# Side-chain swaps in a nanobody against a Streptomyces ANTAR domain protein

The starting design is a nanobody modelled against a largely helical site on an ANTAR domain-containing protein from Streptomyces.

Target sequence: MALSGLSGCPSLEPLSVTDLAQDVRRLCAENERLQRALTADAVRNQAVGVLAVLGRVTAEDACRVLREVAQRTGTGLDDLAAGVVRFAQGGDLPDEELGELRRVLDRFTGDARGQEQATTGT

Starting nanobody: QVQLVESGGGLVQAGGSLRLSCAASRSISGIFSMGWYRQAPGKQRELVADIFFNGSTKYADSVKGRFTIARDNAKNTAYLQMNSLKPEDTAVYYCNAQLSLTRSDELWGQGTQVTVSS

In silico complex, binder last:
Amino acid sequence: MALSGLSGCPSLEPLSVTDLAQDVRRLCAENERLQRALTADAVRNQAVGVLAVLGRVTAEDACRVLREVAQRTGTGLDDLAAGVVRFAQGGDLPDEELGELRRVLDRFTGDARGQEQATTGT
Amino acid sequence: QVQLVESGGGLVQAGGSLRLSCAASRSISGIFSMGWYRQAPGKQRELVADIFFNGSTKYADSVKGRFTIARDNAKNTAYLQMNSLKPEDTAVYYCNAQLSLTRSDELWGQGTQVTVSS
């Protein structure tokens, strides 16, 4: 059965062996890209979790901290995230990156203290 | 209010040893790092040793090989073993705890005198 009409759909004619081989290679490469993207997302989320715990901030704020520090240091977001995860596991984090994490976190502490102060009545 | 309780300071001969201890007055979760700073008369306070939540350590160059920092995570206590003490190690030693990565979550001890006589 053949499909026609839309970009990305096979024609009504059977594909040649060469056309099928090219499609398989393209789909494999696309699959590999998607798998790498999922792995990168997982590492970023792990780093966000680490920062939320270590910095006593929400996951949302930790995500903003991670992105801002990557921008300020010129470090790729994925590289910084991997470094944060390794740091939690016993590795070293360069002093510049650690210092920027602290400086950026300080800006979010004011909001957390305001909310924490409002909720400390229990 | 949480306080850091320092112990182990005192007077010692050059070449001698002392062991400092620092514990939180009550349990504190999420301690990021604990360590010591020292301040000699007329000098600025300087880092001596620090130990992070992940077990990694940092030392001032002047104490490397002579001082060892360790941490008992269950007790929220840090220990500074000071060997081969020199008169230039004489200072008030202050325990520091960073409860989180955020700088505002920082605690300091009142300090303990270490005096190394020649």
């Amino acid at each position: 059965m053949a499909l026609s009409g839309l970009s990305g759909c096979p024609s009504l004619e059977p594909l040649s062996v060469t056309d099928l081989a090219q499609d398989v290679r393209r789909l494999c490469a696309e699959n590999e890209r998607l798998q790498r993207a999922l792995t990168a997302d997982a590492v970023r989320n792990q780093a966000v979790g680490v920062l939320a715990v270590l910095g006593r901030v929400t996951a949302e704020d930790a995500c903003r901290v991670l992105r801002e520090v990557a921008q300020r240091t010129g470090t790729g977001l994925d590289d910084l995230a991997a470094g944060v995860v390794r740091f939690a596991q016993g590795g070293d984090l360069p002093d510049e990156e650690l210092g920027e994490l602290r400086r950026v976190l300080d800006r979010f502490t004011g909001d957390a203290r305001g909310q924490e102060q409002a909720t400390t009545g229990t | 209010q949480v306080q850091l309780v320092e112990s182990g300071g005192g007077l010692v001969q050059a070449g001698g040893s002392l062991r400092l201890s620092c514990a939180a007055s009550r349990s504190i979760s999420g301690i990021f790092s604990m360590g010591w700073y020292r301040q000699a008369p007329g000098k600025q306070r300087e880092l001596v040793a620090d130990i992070f939540f992940n077990g990694s350590t940092k030392y001032a160059d002047s104490v490397k090989g002579r001082f060892t920092i360790a941490r008992d995570n269950a007790k929220n206590t840090a220990y500074l073993q000071m060997n081969s003490l020199k008169p230039e190690d004489t200072a008030v030693y202050y325990c520091n705890a960073q409860l989180s990565l955020t700088r505002s979550d920082e605690l300091w001890g009142q300090g303990t005198q270490v005096t190394v006589s020649s």

All structures and outcomes here are predictions, with no affinity measurements behind them. Numbering runs sequentially along each chain, without an antibody scheme, and residues belong to the binder unless marked as the target's.

F32 in CDR1 and F53 in CDR2 rest on target L54 and F87. Also in CDR2, N54 hydrogen-bonds to the target backbone and K58 forms a salt bridge with target D95. In CDR3, L101 lies against target L54, R102 and L105, Q98 hydrogen-bonds to target R102, and D105 pairs with target R56.

Each mutant is compared with the parent sequence, meaning the best design so far.

## F32K + L101H

Q: What happens with lysine at 32 in CDR1 and histidine at 101 in CDR3?

A: Predicted affinity falls sharply. In the parent, F32 and L101 both cover target L54, and L101 also makes a backbone hydrogen bond with it. The mutant cannot be placed reliably. Polar side chains probably suit this oily patch poorly, though the two effects cannot be separated.

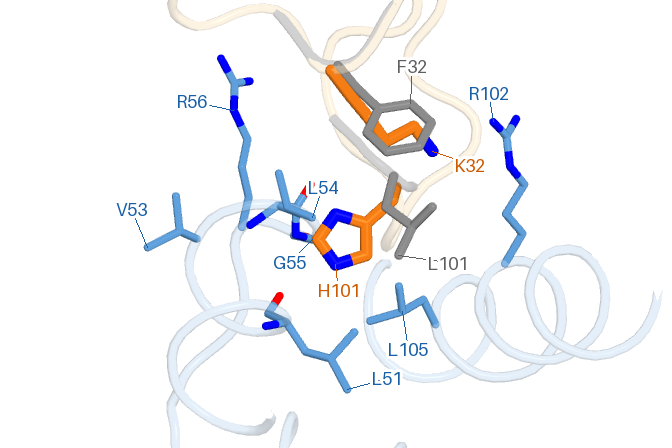
F32K + L101H overlaid on the parent's pose near target L54, R102 and L105, with old side chains gray, new ones orange and target residues blue. Only one of the repeated predictions is pictured each time, with dashes for its possible hydrogen bonds; the text counts only contacts that most of the models share.

## N54F + S56T

Q: How does CDR2 respond to phenylalanine at 54 and threonine at 56?

A: The modelled interaction gets much weaker, and its geometry is uncertain. N54 normally hydrogen-bonds to the backbone of target F87 and G91, whereas S56 only grazes target D92. A phenyl ring cannot supply those bonds, making N54F the likelier cause.

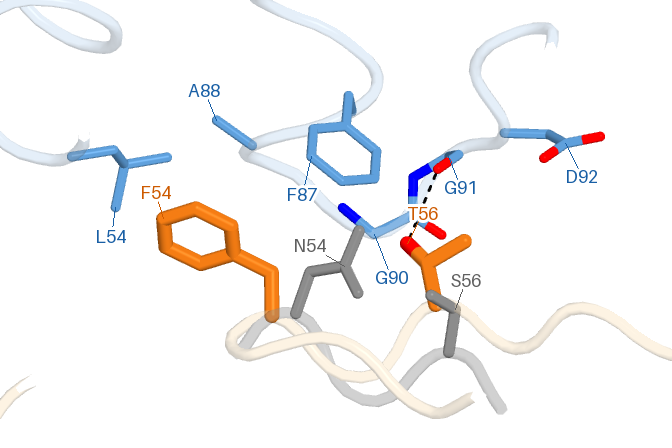
N54F + S56T beside target F87, G90, G91 and D92.

## F53V

Q: What does valine do at 53 in CDR2?

A: It underperforms in silico. The parent's ring spans target L54, F87 and A88, and no dependable pose emerges without it. Valine is hydrophobic too, but probably too short to cover that surface.

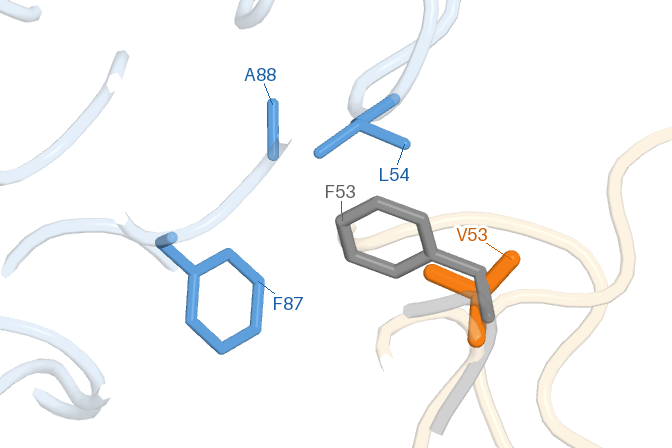
F53V with target L54, F87 and A88.

## S104R

Q: What is the effect of arginine at 104 in CDR3?

A: Predicted affinity is essentially unchanged. Serine's hydrogen bond to target R113 gives way to packing on target G110, while F32 picks up contact with target R102. These changes may offset one another. The parent stays.

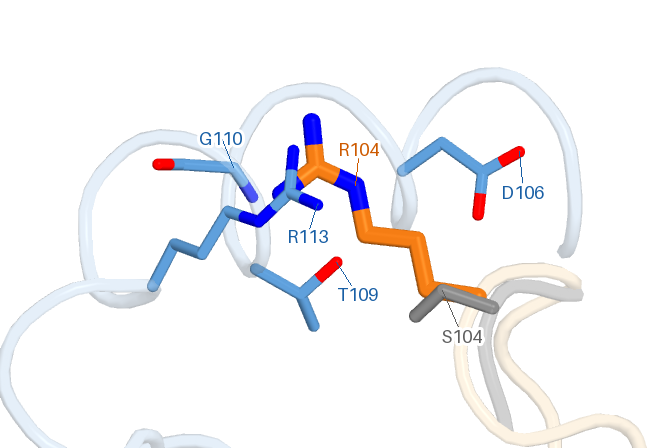
S104R near target D106, G110 and R113.

## F32V + T102H

Q: How do valine at 32 and histidine at 102 fare together?

A: The pair is computed to be very unfavorable, with no trustworthy placement. It removes a ring from target L54 and F87, along with a threonine that bonds to the backbone of target G55 and touches target T109. Valine may leave a gap, or histidine may crowd the site.

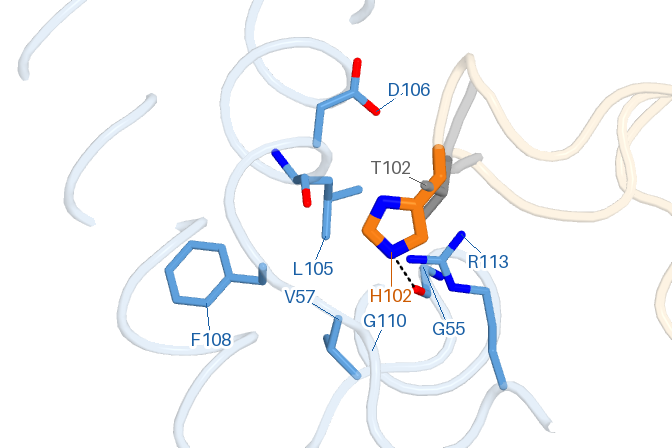
T102H among target G55, L105, D106 and R113.

## L99T + L101I

Q: What follows from threonine at 99 and isoleucine at 101, both in CDR3?

A: The modelled interaction weakens, and the new contacts are unresolved. In the parent, L99 merely brushes target R56, while L101 sits among target L54, R102 and L105. Isoleucine branches closer to the backbone and may fit differently, though L99T could also contribute.

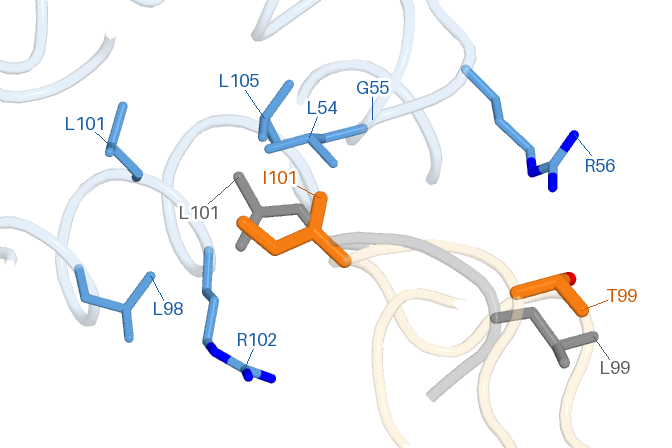
L99T + L101I near target L54, R56, R102 and L105.

## L101F + S104R

Q: What if phenylalanine at 101 accompanies arginine at 104?

A: This mutant underperforms in silico and settles into no clear arrangement. S104R alone made little difference, so suspicion falls on L101F. A rigid ring may not fit leucine's space between target L54 and L105.

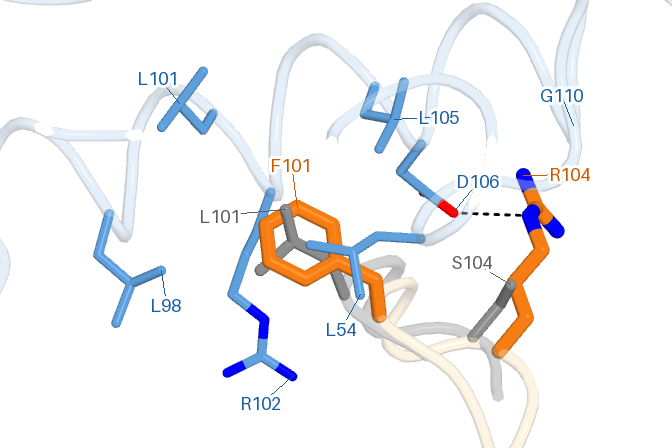
L101F + S104R with target L54, L105, D106 and G110.

## S29E + F32D

Q: How does CDR1 take acidic residues at 29 and 32?

A: Predicted affinity drops steeply, leaving the pose in doubt. The parent's S29 has only a glancing contact with target R56, but F32 lies on target L54 and F87. Burying aspartate there would probably cost it water without offering a good replacement partner.

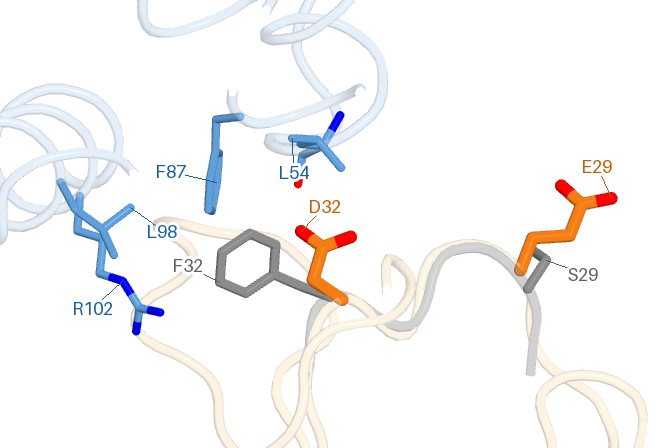
S29E + F32D superimposed on the parent's pose, with target L54, F87 and R102.

## R103T + S104K

Q: What comes of threonine at 103 and lysine at 104 in CDR3?

A: Predicted affinity rises. The binder's R103 sits close to the target's own R103, and threonine removes that pairing of like charges. It keeps the packing on target R102 and D106 and the backbone bond to D106, adding a side-chain hydrogen bond to that aspartate.

K104 gives up serine's bond to target R113 and makes only light contact, while T102 gains packing on target L105. Less repulsion and the new bond plausibly explain the gain, although neither swap is isolated. Both enter the parent sequence.

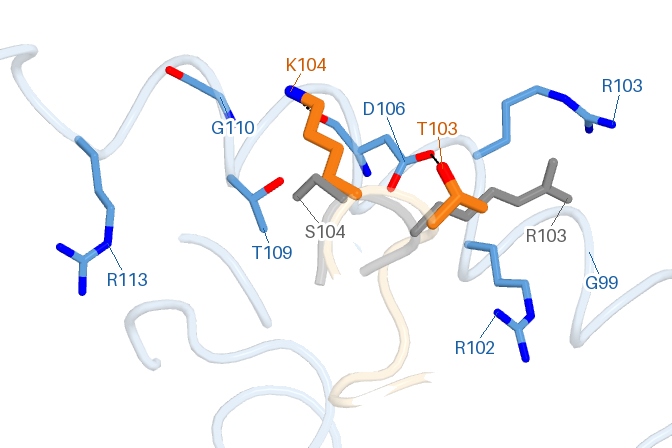
R103T + S104K with target R102, R103, D106 and R113.

## L101F

Q: What does phenylalanine at 101 do on its own?

A: The modelled interaction becomes far weaker, with no credible pose. Leucine in this parent packs on target L54, R102 and L105, and its backbone bonds to target L54 and R102. This single swap suggests that shape matters here as well as hydrophobicity.

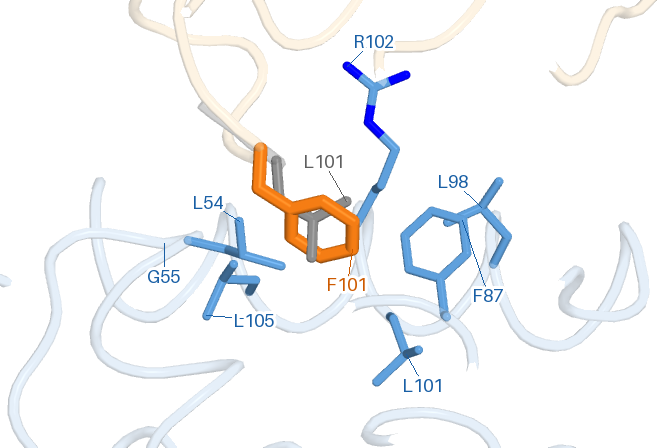
L101F amid target L54, R102 and L105.

## S29D + S100T

Q: How do aspartate at 29 in CDR1 and threonine at 100 in CDR3 perform?

A: They outperform the parent in silico. T100 keeps serine's contact with target R56 and adds target G55, perhaps through its extra methyl group. D105 gains a salt bridge with target R113.

However, the backbone bonds from positions 29 and 99 to target R56 disappear, and D29 has no lasting target contact. The contacts do not settle which swap helps. Both are carried forward.

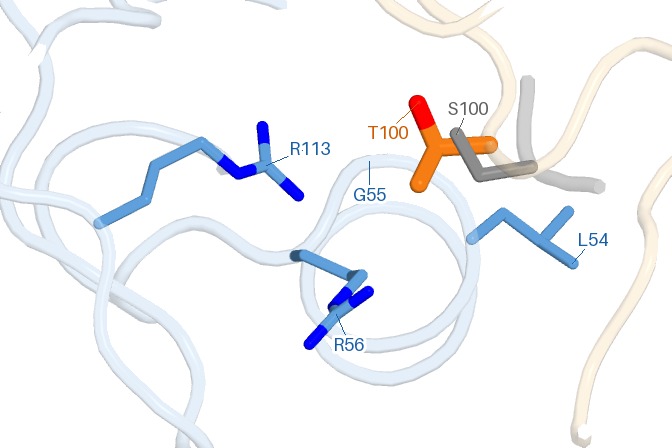
S100T beside target G55, R56 and R113.

## F52T + K104S

Q: What happens with threonine at 52 in CDR2 and serine restored at 104?

A: The combination is computed to be unfavorable. In this parent, F52 lies on target F87 and L98, whereas threonine makes no consistent contact. S104 exchanges lysine's packing and backbone bond at target D106 for hydrogen bonds to target R113. Lost aromatic coverage may outweigh those new bonds.

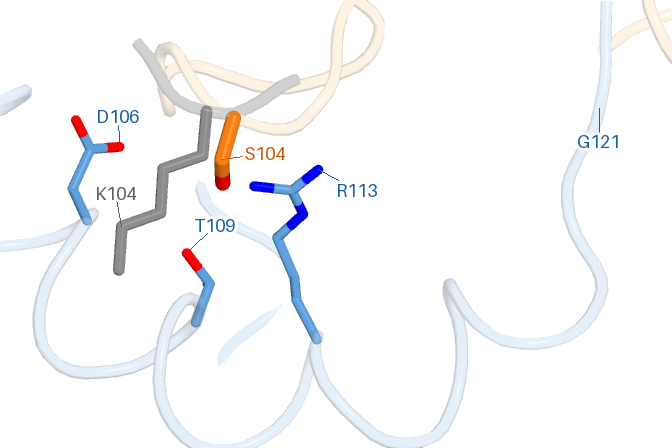
K104S near target D106, T109 and R113.

## N54I + T103R

Q: What results from isoleucine at 54 and a return to arginine at 103?

A: Predicted affinity falls a long way, and the docking is ambiguous. Isoleucine cannot reproduce asparagine's bonds to the backbone of target F87 and G91. Arginine displaces the hydroxyl that bonds to target D106 and may restore charge repulsion. Both could contribute.

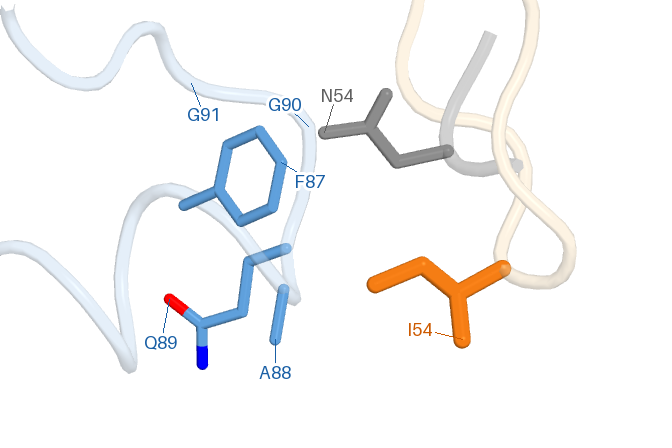
N54I next to target F87, G90 and G91.

## T103A

Q: How does alanine compare with threonine at 103?

A: The modelled interaction gets weaker. The backbone bond to target D106 survives, but the side-chain bond and the packing on target R102 and D106 are lost. Threonine therefore seems to offer more than the absence of a positive charge.

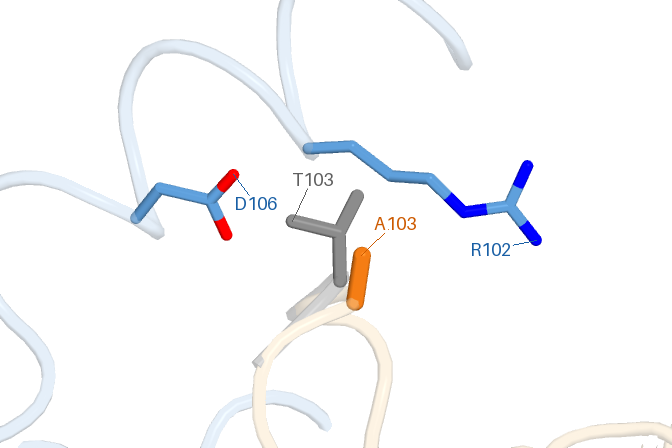
T103A with target R102 and D106.

## T100F + T103W

Q: What do phenylalanine at 100 and tryptophan at 103 do to CDR3?

A: The mutant underperforms badly in silico and has no well-defined pose. The parent's threonines lie against target G55 and R56 on one side and target R102 and D106 on the other. Large rings may crowd these sites, and tryptophan lacks the hydroxyl that bonds to target D106.

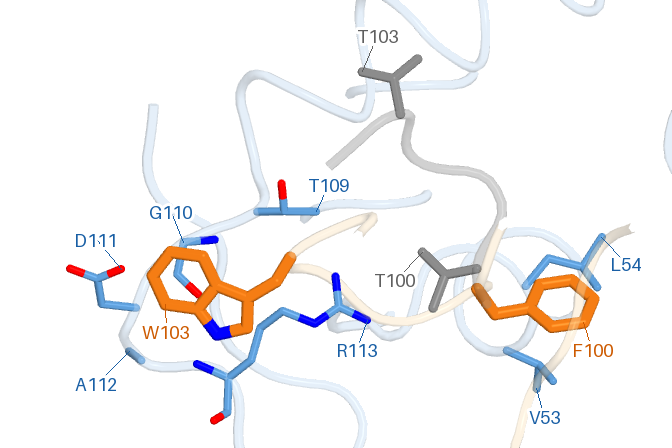
T100F + T103W laid over the parent's pose, with target L54, T109 and R113.

## Q98W + K104T

Q: What about tryptophan at 98 with threonine at 104?

A: These swaps are computed to be strongly unfavorable, and their contacts cannot be assigned. Q98 normally hydrogen-bonds to target R102, and K104 to the backbone of target D106. Tryptophan lacks glutamine's oxygen acceptor, a plausible cost, but threonine may share responsibility.

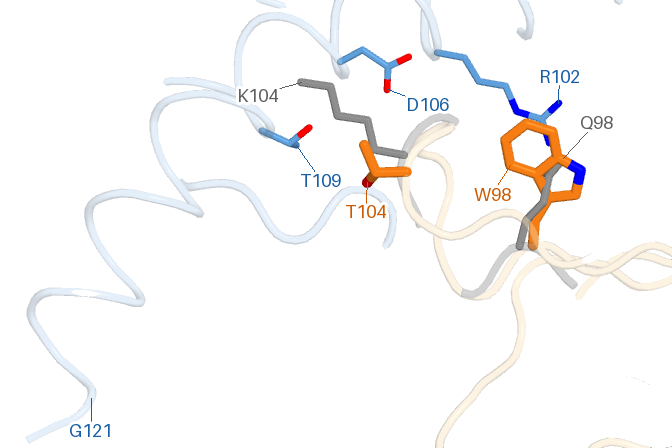
Q98W + K104T near target R102, D106 and T109.

## T100E

Q: What does a negative charge do at 100?

A: Predicted affinity falls. Glutamate still touches target R56 and forms a salt bridge with target R113, but it loses target G55, and T102 comes away from target L105. An exposed salt bridge apparently does not repay the lost close packing.

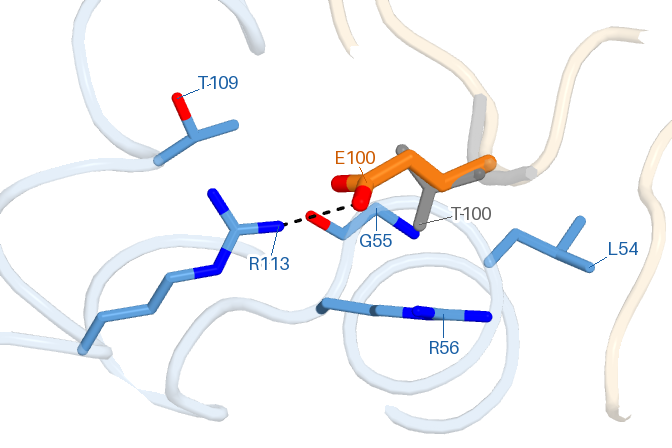
T100E with target G55, R56 and R113.

## T102S

Q: What changes when position 102 loses a methyl group?

A: The modelled interaction gets stronger. Threonine packs on target L105 and T109, whereas serine hydrogen-bonds to target D106 and T109. The smaller side chain probably lets its hydroxyl turn toward these polar partners. T102S joins the parent sequence.

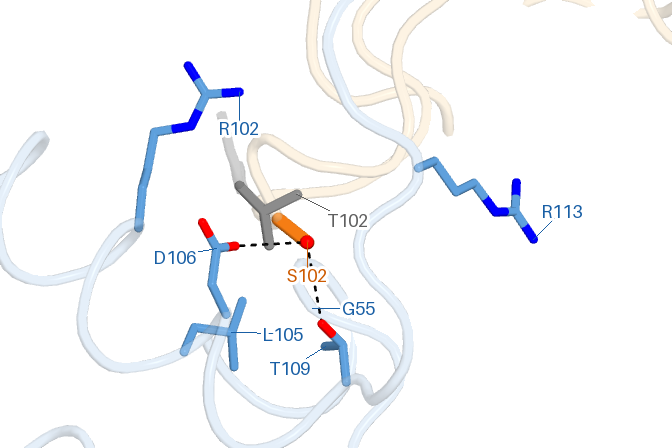
T102S among target L105, D106 and T109.

## G30D + F53L

Q: How do aspartate at 30 in CDR1 and leucine at 53 in CDR2 fare?

A: Together they underperform in silico. D30 turns glycine's faint contact with target R56 into a salt bridge, and N54 gains packing on target F87. But L53 only skims target L54, losing target F87 and A88, and F32 also leaves target L54. As with F53V, reduced hydrophobic coverage is the likely cost.

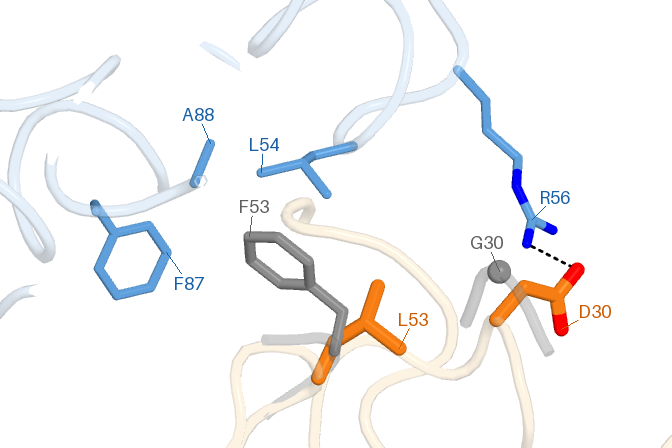
G30D + F53L with target L54, R56, F87 and A88.

## The resulting design

The best design carries S29D + S100T + T102S + R103T + S104K. Its predicted affinity is far above that of the start, with moderate confidence in the modelled interface.

Final sequence: QVQLVESGGGLVQAGGSLRLSCAASRSIDGIFSMGWYRQAPGKQRELVADIFFNGSTKYADSVKGRFTIARDNAKNTAYLQMNSLKPEDTAVYYCNAQLTLSTKDELWGQGTQVTVSS

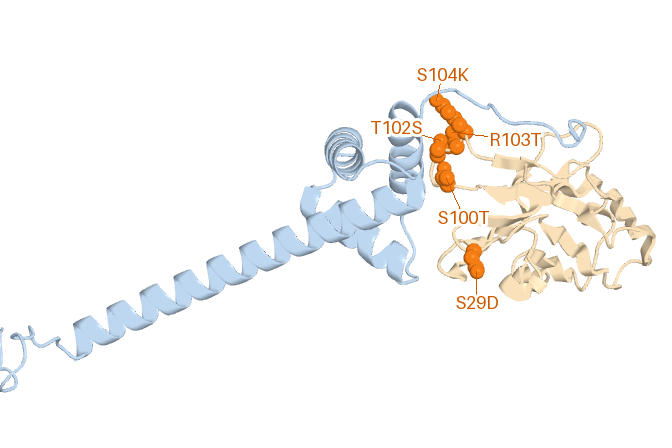
The whole final complex, with the target pale blue, the binder pale orange and side chains that differ from the start as orange spheres.

## What this target wants from a binder

The predictions favor broad hydrophobic coverage around target L54, F87, L98 and L105, supplied by phenylalanines at 32, 52 and 53 and leucine at 101. Single swaps support F53 and L101 directly, while the evidence for F32 and F52 comes from pairs.

Around this patch, the models favor keeping N54 for the target backbone and Q98 for target R102, again on paired evidence. K58 and D105 provide salt bridges to target D95 and R113, though neither position is varied. In CDR3, small hydroxyl-bearing side chains do best: T100 against target G55 and R56, S102 bonding to target D106 and T109, and T103 bonding to target D106. Position 104 appears more tolerant.

The predictions argue against shrinking or charging the aromatic residues, putting bulky rings at 100 through 103, and placing a positive charge at 103 beside the target's arginines. They also disfavor gaining a salt bridge at the expense of close packing.